# An antibody Fv against a Bradyrhizobium helix-turn-helix protein

The target was an HTH cro/C1-type domain-containing protein from an unclassified Bradyrhizobium, possibly represented here by a single domain.

Target sequence: MNKVQRIKSPSGEDMVVLSAADYERLVEAAEDQRDSEIAERSRKAIERGEIETLTSAEAKELLATKSPLAFWRNKRGLTQGALSKASGVAQGFISEIEAGNKPGTAATLKKLATVLKLTVDDLI

The binder was an antibody Fv, with heavy (HC) and light (LC) chains numbered sequentially rather than by an antibody scheme.

Starting binder: VH: QVQLQQSGAEVKKPGSSVKVSCKASGGTFRNGAISWVRQAPGQGLEWMGGIYLYNDSTNYAQKFQGRVTITADESTSTAYMELSSLRSEDTAVYYCAQLTFSTDKDEYWGKGTLVTVSS VL: SYVLTQPPSASGTPGQRVAISCSGSNSDDDDSGFHWYQQLPGAAPKLLIYSNSNRGSGVPDRFSGSNSGTSASLAISRLQSEDEADYYCAALDGSDSTWVFGGGTKVTVL

Predicted structure:
Amino acid sequence: MNKVQRIKSPSGEDMVVLSAADYERLVEAAEDQRDSEIAERSRKAIERGEIETLTSAEAKELLATKSPLAFWRNKRGLTQGALSKASGVAQGFISEIEAGNKPGTAATLKKLATVLKLTVDDLI
Amino acid sequence: QVQLQQSGAEVKKPGSSVKVSCKASGGTFRNGAISWVRQAPGQGLEWMGGIYLYNDSTNYAQKFQGRVTITADESTSTAYMELSSLRSEDTAVYYCAQLTFSTDKDEYWGKGTLVTVSS
Amino acid sequence: SYVLTQPPSASGTPGQRVAISCSGSNSDDDDSGFHWYQQLPGAAPKLLIYSNSNRGSGVPDRFSGSNSGTSASLAISRLQSEDEADYYCAALDGSDSTWVFGGGTKVTVL
């Protein structure tokens, strides 16, 4: 991948032609850099006592889960009904968020995060 | 079954403080939350604040912010509500209520503590 | 600030259906879980309904709840004399994560 060819789109946008392999390498490198930045920020927050630490097994489970909400709710020892009762969020809404059928608004996630002692970002 | 035993009735002077206790028995103290709710004579229910027992996180109604402190002692399974700078309008029955996280259908209420504020 | 409005009173004869409304002053789209409490004369409140429609322990099925946006309703079917009590709704003020009770509804059985 020695040279990058430049072209114009039909709308006049500057564009670059890459091989599929070069494109995938750039995407993977960007993802790796973002992951490294997240890890360093998390390490510093832990050093300041700002973030809850997880065991190695729990961290692997969180990374693999399709629902951060379900992970954290289970870690706090709440049923969906108990979380609903404590948060004021309807239980059906919690179930739909955990199933991936609804994303939840920022306001909804804040109600849940408050009960779970998390930030909204922890539930995304 | 969880039972909540509250401290006895109190008579207080204006400007003083009161601390009401709520002892839980028959269940796991750390697995839930405690709320404090008051009711002035002939009036409705008023939420004052609560504590999540697993991490001691508190939240207070804005009306009571700065006057109310809610704490818990796991070793005695007891929650406390302290209200300072008492006024006559603080005369009420003070209830504690416990939500358990392991079941969602159960919520336990104390019988209430009458606090009378008079000169 | 967030307010829950209930009618001050409702009444019915034994066997009838009574419904109590609870209207929130702020809208949060469709996510509210309303709770309902019964307070018998001289007693502590008791959980009837949580999360809009779920009955608490030992609550008979003639008590039912529903939610419509920022409002909730408690229905008592087959009204009985022992249902004469005060009824309170409760919901979270999402802006500061504080609980609010409605003003209460006194149900009279005629």
């Amino acid at each position: 991948m020695n040279k990058v060819q430049r072209i114009k789109s039909p709308s006049g946008e500057d564009m670059v032609v890459l091989s599929a392999a070069d494109y995938e390498r750039l995407v993977e490198a960007a993802e790796d850099q973002r992951d490294s930045e997240i890890a360093e920020r998390s390490r510093k927050a832990i050093e300041r006592g700002e973030i809850e630490t997880l065991t190695s097994a729990e961290a692997k489970e969180l990374l693999a889960t399709k629902s951060p909400l379900a992970f954290w709710r289970n870690k706090r020892g709440l049923t969906q009904g108990a979380l609903s009762k404590a948060s004021g969020v309807a239980q059906g809404f919690i179930s739909e968020i955990e199933a991936g059928n609804k994303p939840g608004t920022a306001a909804t996630l804040k109600k849940l995060a408050t009960v779970l002692k998390l930030t909204v970002d922890d539930l995304i | 079954q969880v039972q909540l035993q509250q401290s006895g009735a109190e008579v207080k002077k204006p400007g003083s403080s009161v601390k009401v206790s709520c002892k839980a028995s028959g269940g796991t103290f750390r697995n839930g939350a405690i709320s404090w709710v008051r009711q002035a004579p002939g009036q409705g229910l008023e939420w004052m604040g609560g504590i999540y027992l697993y991490n001691d996180s508190t939240n207070y109604a804005q009306k009571f912010q700065g006057r109310v402190t809610i704490t818990a002692d796991e070793s005695t399974s007891t929650a406390y509500m302290e209200l300072s700078s008492l006024r006559s309008e603080d005369t009420a029955v003070y209830y504690c209520a416990q939500l358990t996280f392991s079941t969602d259908k159960d919520e336990y209420w104390g019988k209430g503590t009458l606090v009378t504020v008079s000169s | 600030s967030y307010v829950l409005t209930q009618p001050p009173s409702a009444s019915g004869t034994p066997g009838q259906r009574v419904a109590i409304s609870c209207s929130g002053s702020n809208s949060d789209d469709d996510d509210s879980g309303f709770h309902w409490y019964q307070q018998l004369p001289g007693a502590a409140p008791k959980l009837l309904i949580y999360s809009n429609s779920n009955r608490g322990s030992g609550v008979p099925d003639r008590f039912s709840g529903s939610n419509s946006g920022t409002s909730a309703s408690l229905a008592i079917s087959r009204l009985q004399s022992e249902d004469e009590a005060d009824y309170y709704c409760a919901a979270l003020d999402g802006s500061d994560s504080t609980w609010v009770f409605g003003g209460g509804t006194k149900v009279t059985v005629l």

The site comprised helices and loops in two stretches of the target, R76 to F93 and T108 to K117. Every structure and effect described here is a model's prediction, unverified by experiment.

Binder residues carry HC or LC; all others belong to the target. Each design was made from, and compared with, the best so far, called the working design.

## 1. HC F101V

HC F101, in CDR-H3, packed against target L78. The predicted consequence of HC F101V for complex formation was a large loss, and the substitution was discarded.

The variant had no reliable pose. Valine is hydrophobic but short, and probably could not fill the space occupied by the ring.

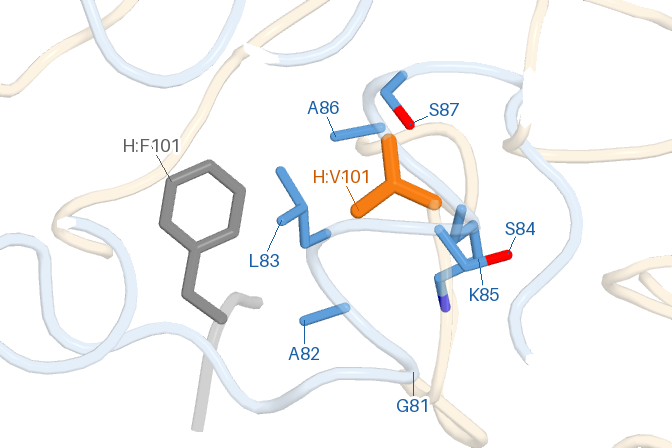
HC F101V laid onto the earlier pose near target A82, K85 and A86, with the old side chain gray, the new one orange and target residues blue. Each close-up shows one of several predicted models, with close polar atoms joined by dashes; only those that persist from model to model count as bonds in the text.

## 2. LC S51V

LC S51, in CDR-L2, formed a hydrogen bond with target S84. LC S51V weakened predicted binding, so the serine stayed.

The model could not place this variant with confidence. Valine has no hydroxyl, and likely forfeited the bond while crowding a polar spot.

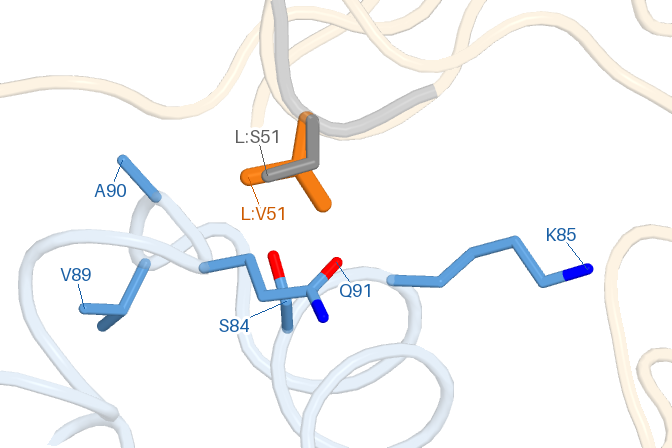
LC S51V laid onto the earlier pose near target S84, K85 and Q91.

## 3. LC D31Y

LC D31, in CDR-L1, made a salt bridge with target K111, a hydrogen bond with T108 and a backbone-to-backbone bond with A90, and packed against F93. Modelling placed LC D31Y far below the working design, and it was dropped.

No dependable pose emerged. A bulky, neutral ring was presumably a poor replacement for a compact carboxylate that served both a lysine and a threonine.

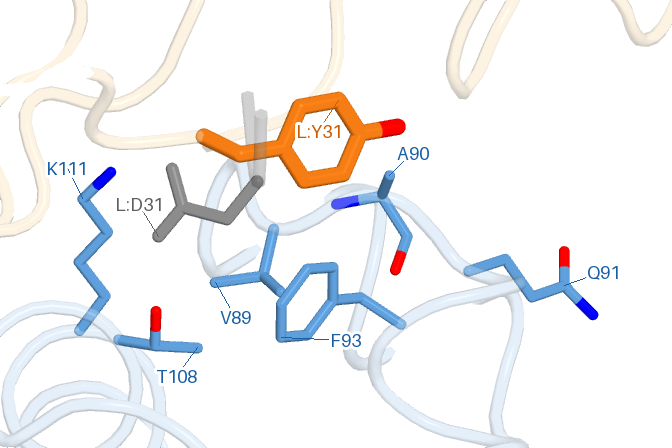
LC D31Y laid onto the earlier pose among target A90, F93, T108 and K111.

## 4. HC Y54S

HC Y54, in CDR-H2, rested against target R76 and hydrogen-bonded to the backbone of V115. With HC Y54S present, the binder's predicted hold stayed about the same, and the tyrosine was retained.

The serine made no lasting contact, while HC F101 gained one with target A86. Either the tyrosine had contributed little or the new packing offset its loss.

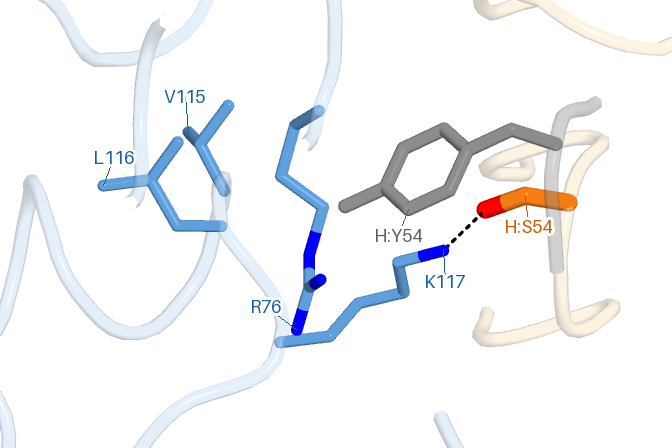
HC Y54S beside target R76, V115, L116 and K117.

## 5. HC K105V

HC K105, in CDR-H3, only grazed target K85. With HC K105V engineered in, the Fv was predicted to be a tighter partner, and this became the working design.

The valine packed against target A82 and K85. The substitution probably helped by removing a positive charge near K85 and offering a nonpolar surface to that lysine's hydrocarbon stem.

Other contacts changed too. HC Y52 reached T114, HC F101 exchanged L78 for A86 and V115, and HC Y54 lost R76 and its bond to V115.

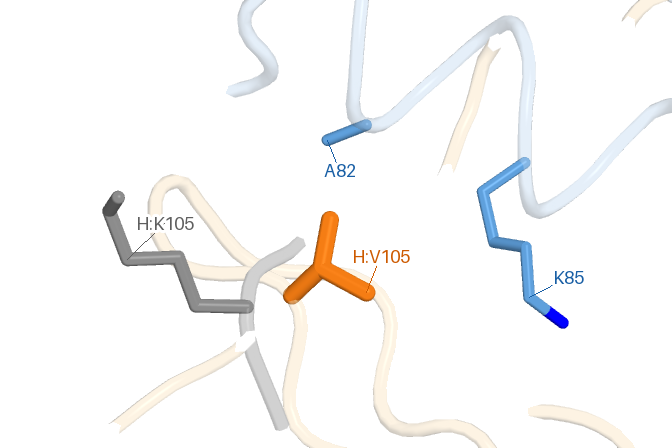
HC K105V against target A82 and K85, with the old binder laid onto the new pose.

## 6. LC Y50F

LC Y50, a framework residue, lay against target G81 and K85 in the working design. The LC Y50F variant seemed, in the model, to bind about as strongly, and was not carried forward.

Phenylalanine kept the G81 contact but lost K85. The hydroxyl apparently mattered little.

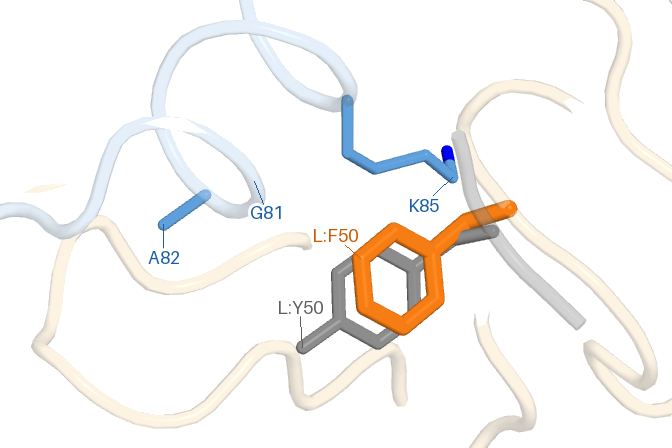
LC Y50F near target G81, A82 and K85.

## 7. HC Y52N

HC Y52, in CDR-H2, packed against target T114 and V115. The computed consequence of HC Y52N was a large loss of binding, leaving the working design unchanged.

The variant's placement was uncertain. A small polar amide was probably ill suited to covering the methyl groups of V115.

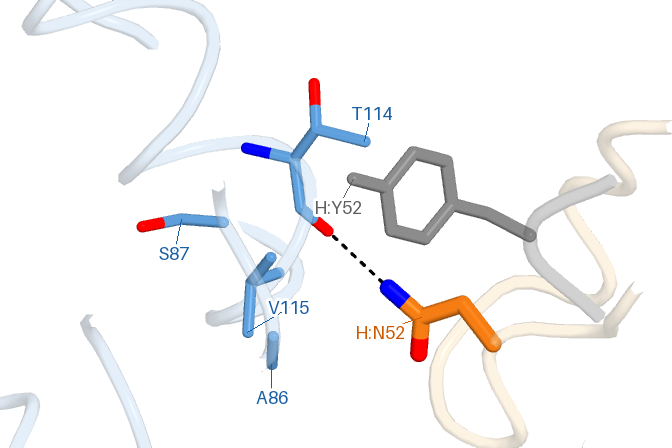
HC Y52N near target T114 and V115.

## 8. HC Y52I and HC Y54F

These two CDR-H2 substitutions were made together. HC Y52 touched target T114 and V115, and HC Y54 now touched K117. The pair strengthened predicted binding, and both entered the working design.

The pose shifted. HC I52 kept V115, while HC F54 settled against R76, L78 and L116. HC N55 regained K117, HC V105 added G81, and HC F101 returned to L78 from A86 and V115. HC T103 lost a backbone bond with G77.

Isoleucine plausibly preserved the nonpolar cover that asparagine could not, and a ring without a hydroxyl may have sat more easily among the leucines. Neither substitution was tested alone, so the credit could not be divided.

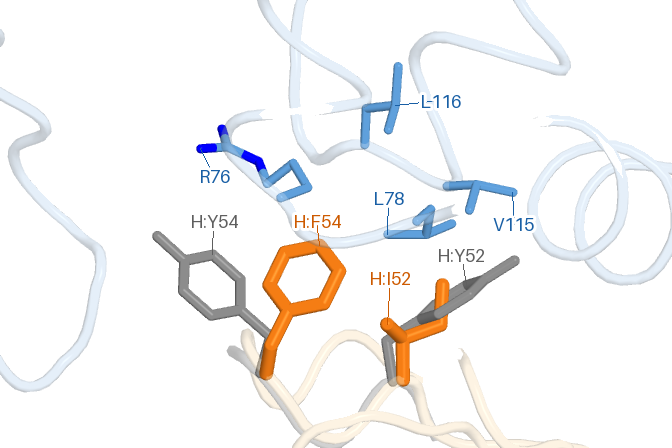
HC Y52I and HC Y54F beside target R76, L78, V115 and L116, with the old binder laid onto the new pose.

## 9. HC F101L and LC N54S

HC F101 packed against target L78 and A82, and LC N54, in CDR-L2, hydrogen-bonded to Q91. Modelling placed HC F101L with LC N54S far below the working design, and neither was kept.

The leucine retained both contacts, but the serine had no stable partner, and LC D31 lost its packing against T108. Serine may have been too short to reach Q91, or leucine may have packed less fully than the ring. The pairing left this unresolved.

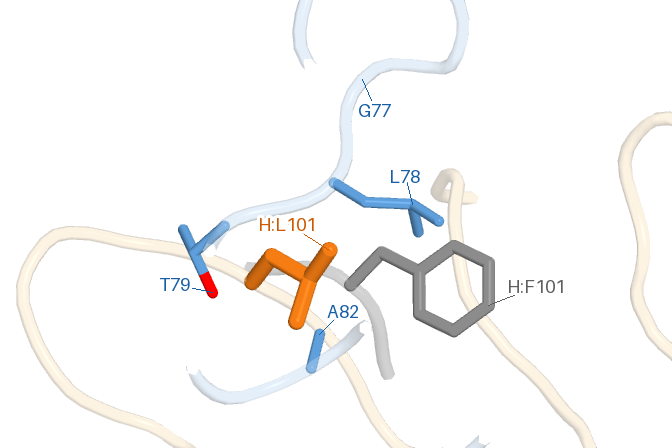
HC F101L, one of the two substitutions, beside target L78, T79 and A82.

## 10. HC N55S

HC N55, in CDR-H2, lay against target K117. With HC N55S in place, the predicted hold on the target tightened, and the serine joined the working design.

It touched K117 just as asparagine had, so the contacts did not explain the gain. A smaller side chain may simply have fitted more comfortably.

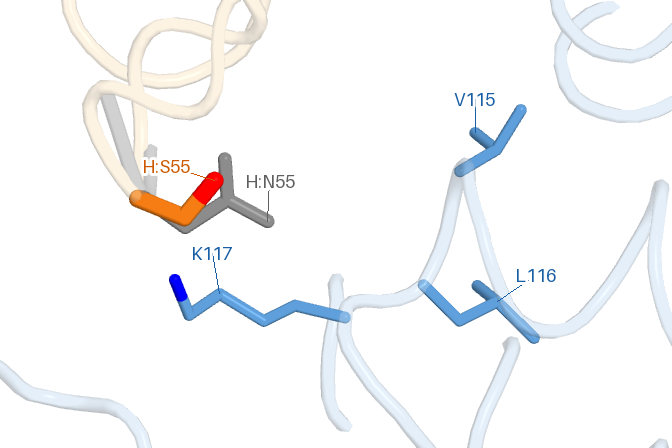
HC N55S near target V115, L116 and K117.

## 11. HC S55K

The newly introduced HC S55 contacted target K117. Engineering in HC S55K gave what was predicted to be a far looser partner, so serine remained.

The model found no convincing pose. A long, positively charged side chain beside K117 likely brought both repulsion and crowding.

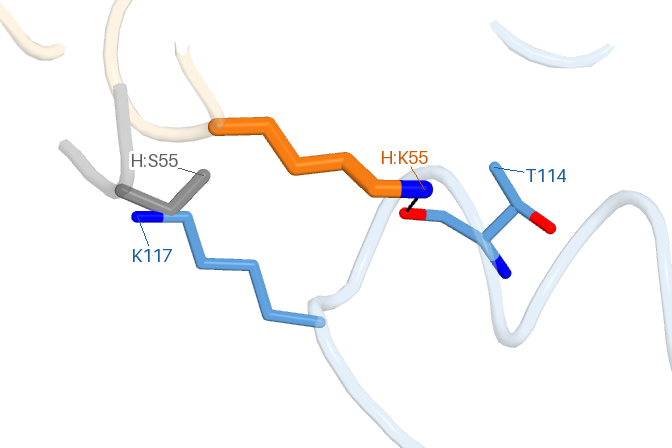
HC S55K near target T114 and K117.

## 12. HC L99S and HC T100M

In CDR-H3, HC L99 packed against target K85 and A86, while HC T100 brushed A82. The variant with HC L99S and HC T100M appeared in the model to bind far less strongly, and was set aside.

The serine made no persistent contact, and the methionine still only brushed A82. The pose moved, and HC V105 lost G81, A82 and K85. New contacts, from HC D104 to T79 and G81 and from HC I52 to V115, did not compensate. Losing the leucine's nonpolar packing was a plausible cause, although the methionine could also have disturbed the loop.

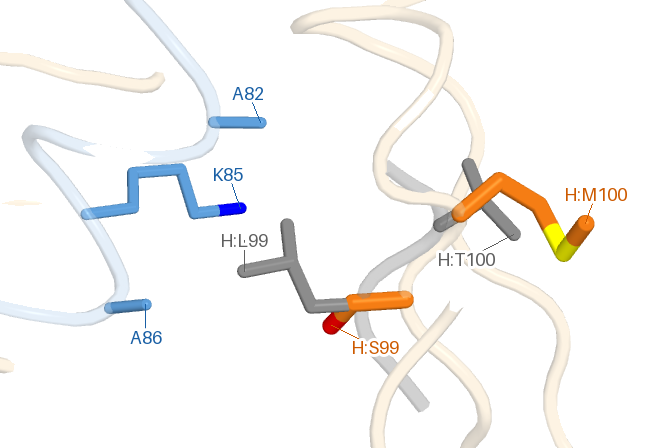
HC L99S and HC T100M near target A82, K85 and A86.

## 13. LC S97L

LC S97, in CDR-L3, had no consistent contact with the target. The predicted consequence of LC S97L was a gain in binding, and it was adopted into the working design.

The leucine packed against target K110 and T114. Its greater reach probably extended the interface over the lysine's stem and the threonine's methyl group.

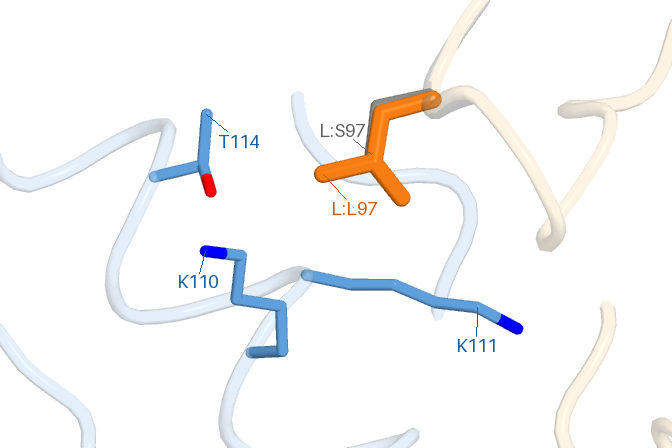
LC S97L beside target K110, K111 and T114.

## 14. LC D31Y

This substitution was revisited in the current working design, where LC D31 still bonded to target A90, T108 and K111 and packed against F93 and T108. LC D31Y greatly weakened predicted binding and was rejected.

The tyrosine merely skimmed G88 and A90. LC G33 lost its backbone bond with G88, LC H35 its bond to the K85 backbone, and HC L99 its contact with A86. LC S32 took over at G88 and HC T103 bonded to T79, but these did not make up the loss. The aspartate likely both anchored the target and held CDR-L1 in position.

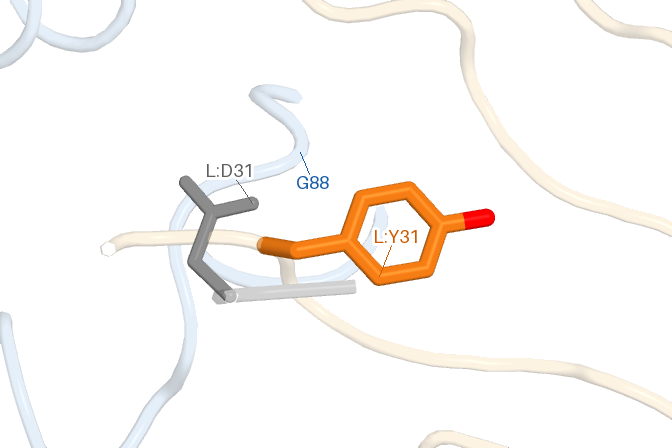
LC D31Y near target G88, with the old binder laid onto the new pose.

## What the target favored

Design 13 was the best overall, carrying HC Y52I, HC Y54F, HC N55S, HC K105V and LC S97L. Its modelled interface was confident, and it was predicted to bind far better than the starting Fv.

Final binder: VH: QVQLQQSGAEVKKPGSSVKVSCKASGGTFRNGAISWVRQAPGQGLEWMGGIILFSDSTNYAQKFQGRVTITADESTSTAYMELSSLRSEDTAVYYCAQLTFSTDVDEYWGKGTLVTVSS VL: SYVLTQPPSASGTPGQRVAISCSGSNSDDDDSGFHWYQQLPGAAPKLLIYSNSNRGSGVPDRFSGSNSGTSASLAISRLQSEDEADYYCAALDGSDLTWVFGGGTKVTVL

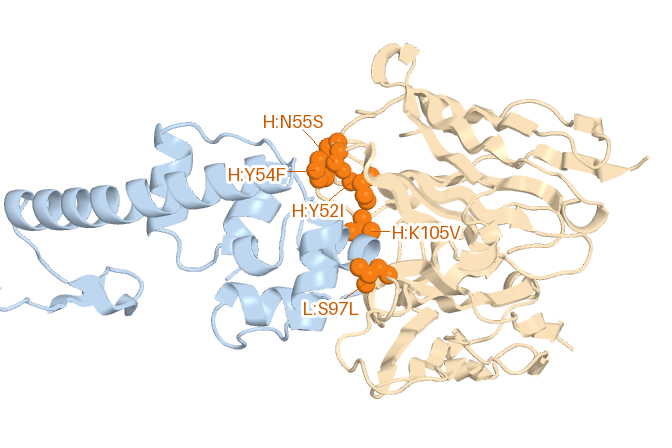
The final complex, with the target pale blue, the binder pale orange and side chains that differ from the start as orange spheres.

The predictions favored nonpolar packing around the helix bearing target K85: valine at HC 105, leucine at HC 99 and phenylalanine at HC 101, beside L78 and A82. K85 itself formed a salt bridge with HC E107 and a hydrogen bond with LC Y37 in the final model, though neither position was varied.

On the polar side, they favored aspartate at LC 31 for T108 and K111, and serine at LC 51 for S84. Asparagine at LC 54 was worth keeping for Q91, but, like HC L99, was changed only as part of a pair.

Along target K110 to K117, they favored leucine at LC 97, a small neutral residue at HC 55, and isoleucine at HC 52 together with phenylalanine at HC 54, although HC I52 had no steady contact in the final model.

The changes to avoid, by these predictions, were positive charge facing K85 or K117, a short side chain at HC 101, a small polar one at HC 52, and bulkier replacements that removed the polar contacts of LC D31 or LC S51.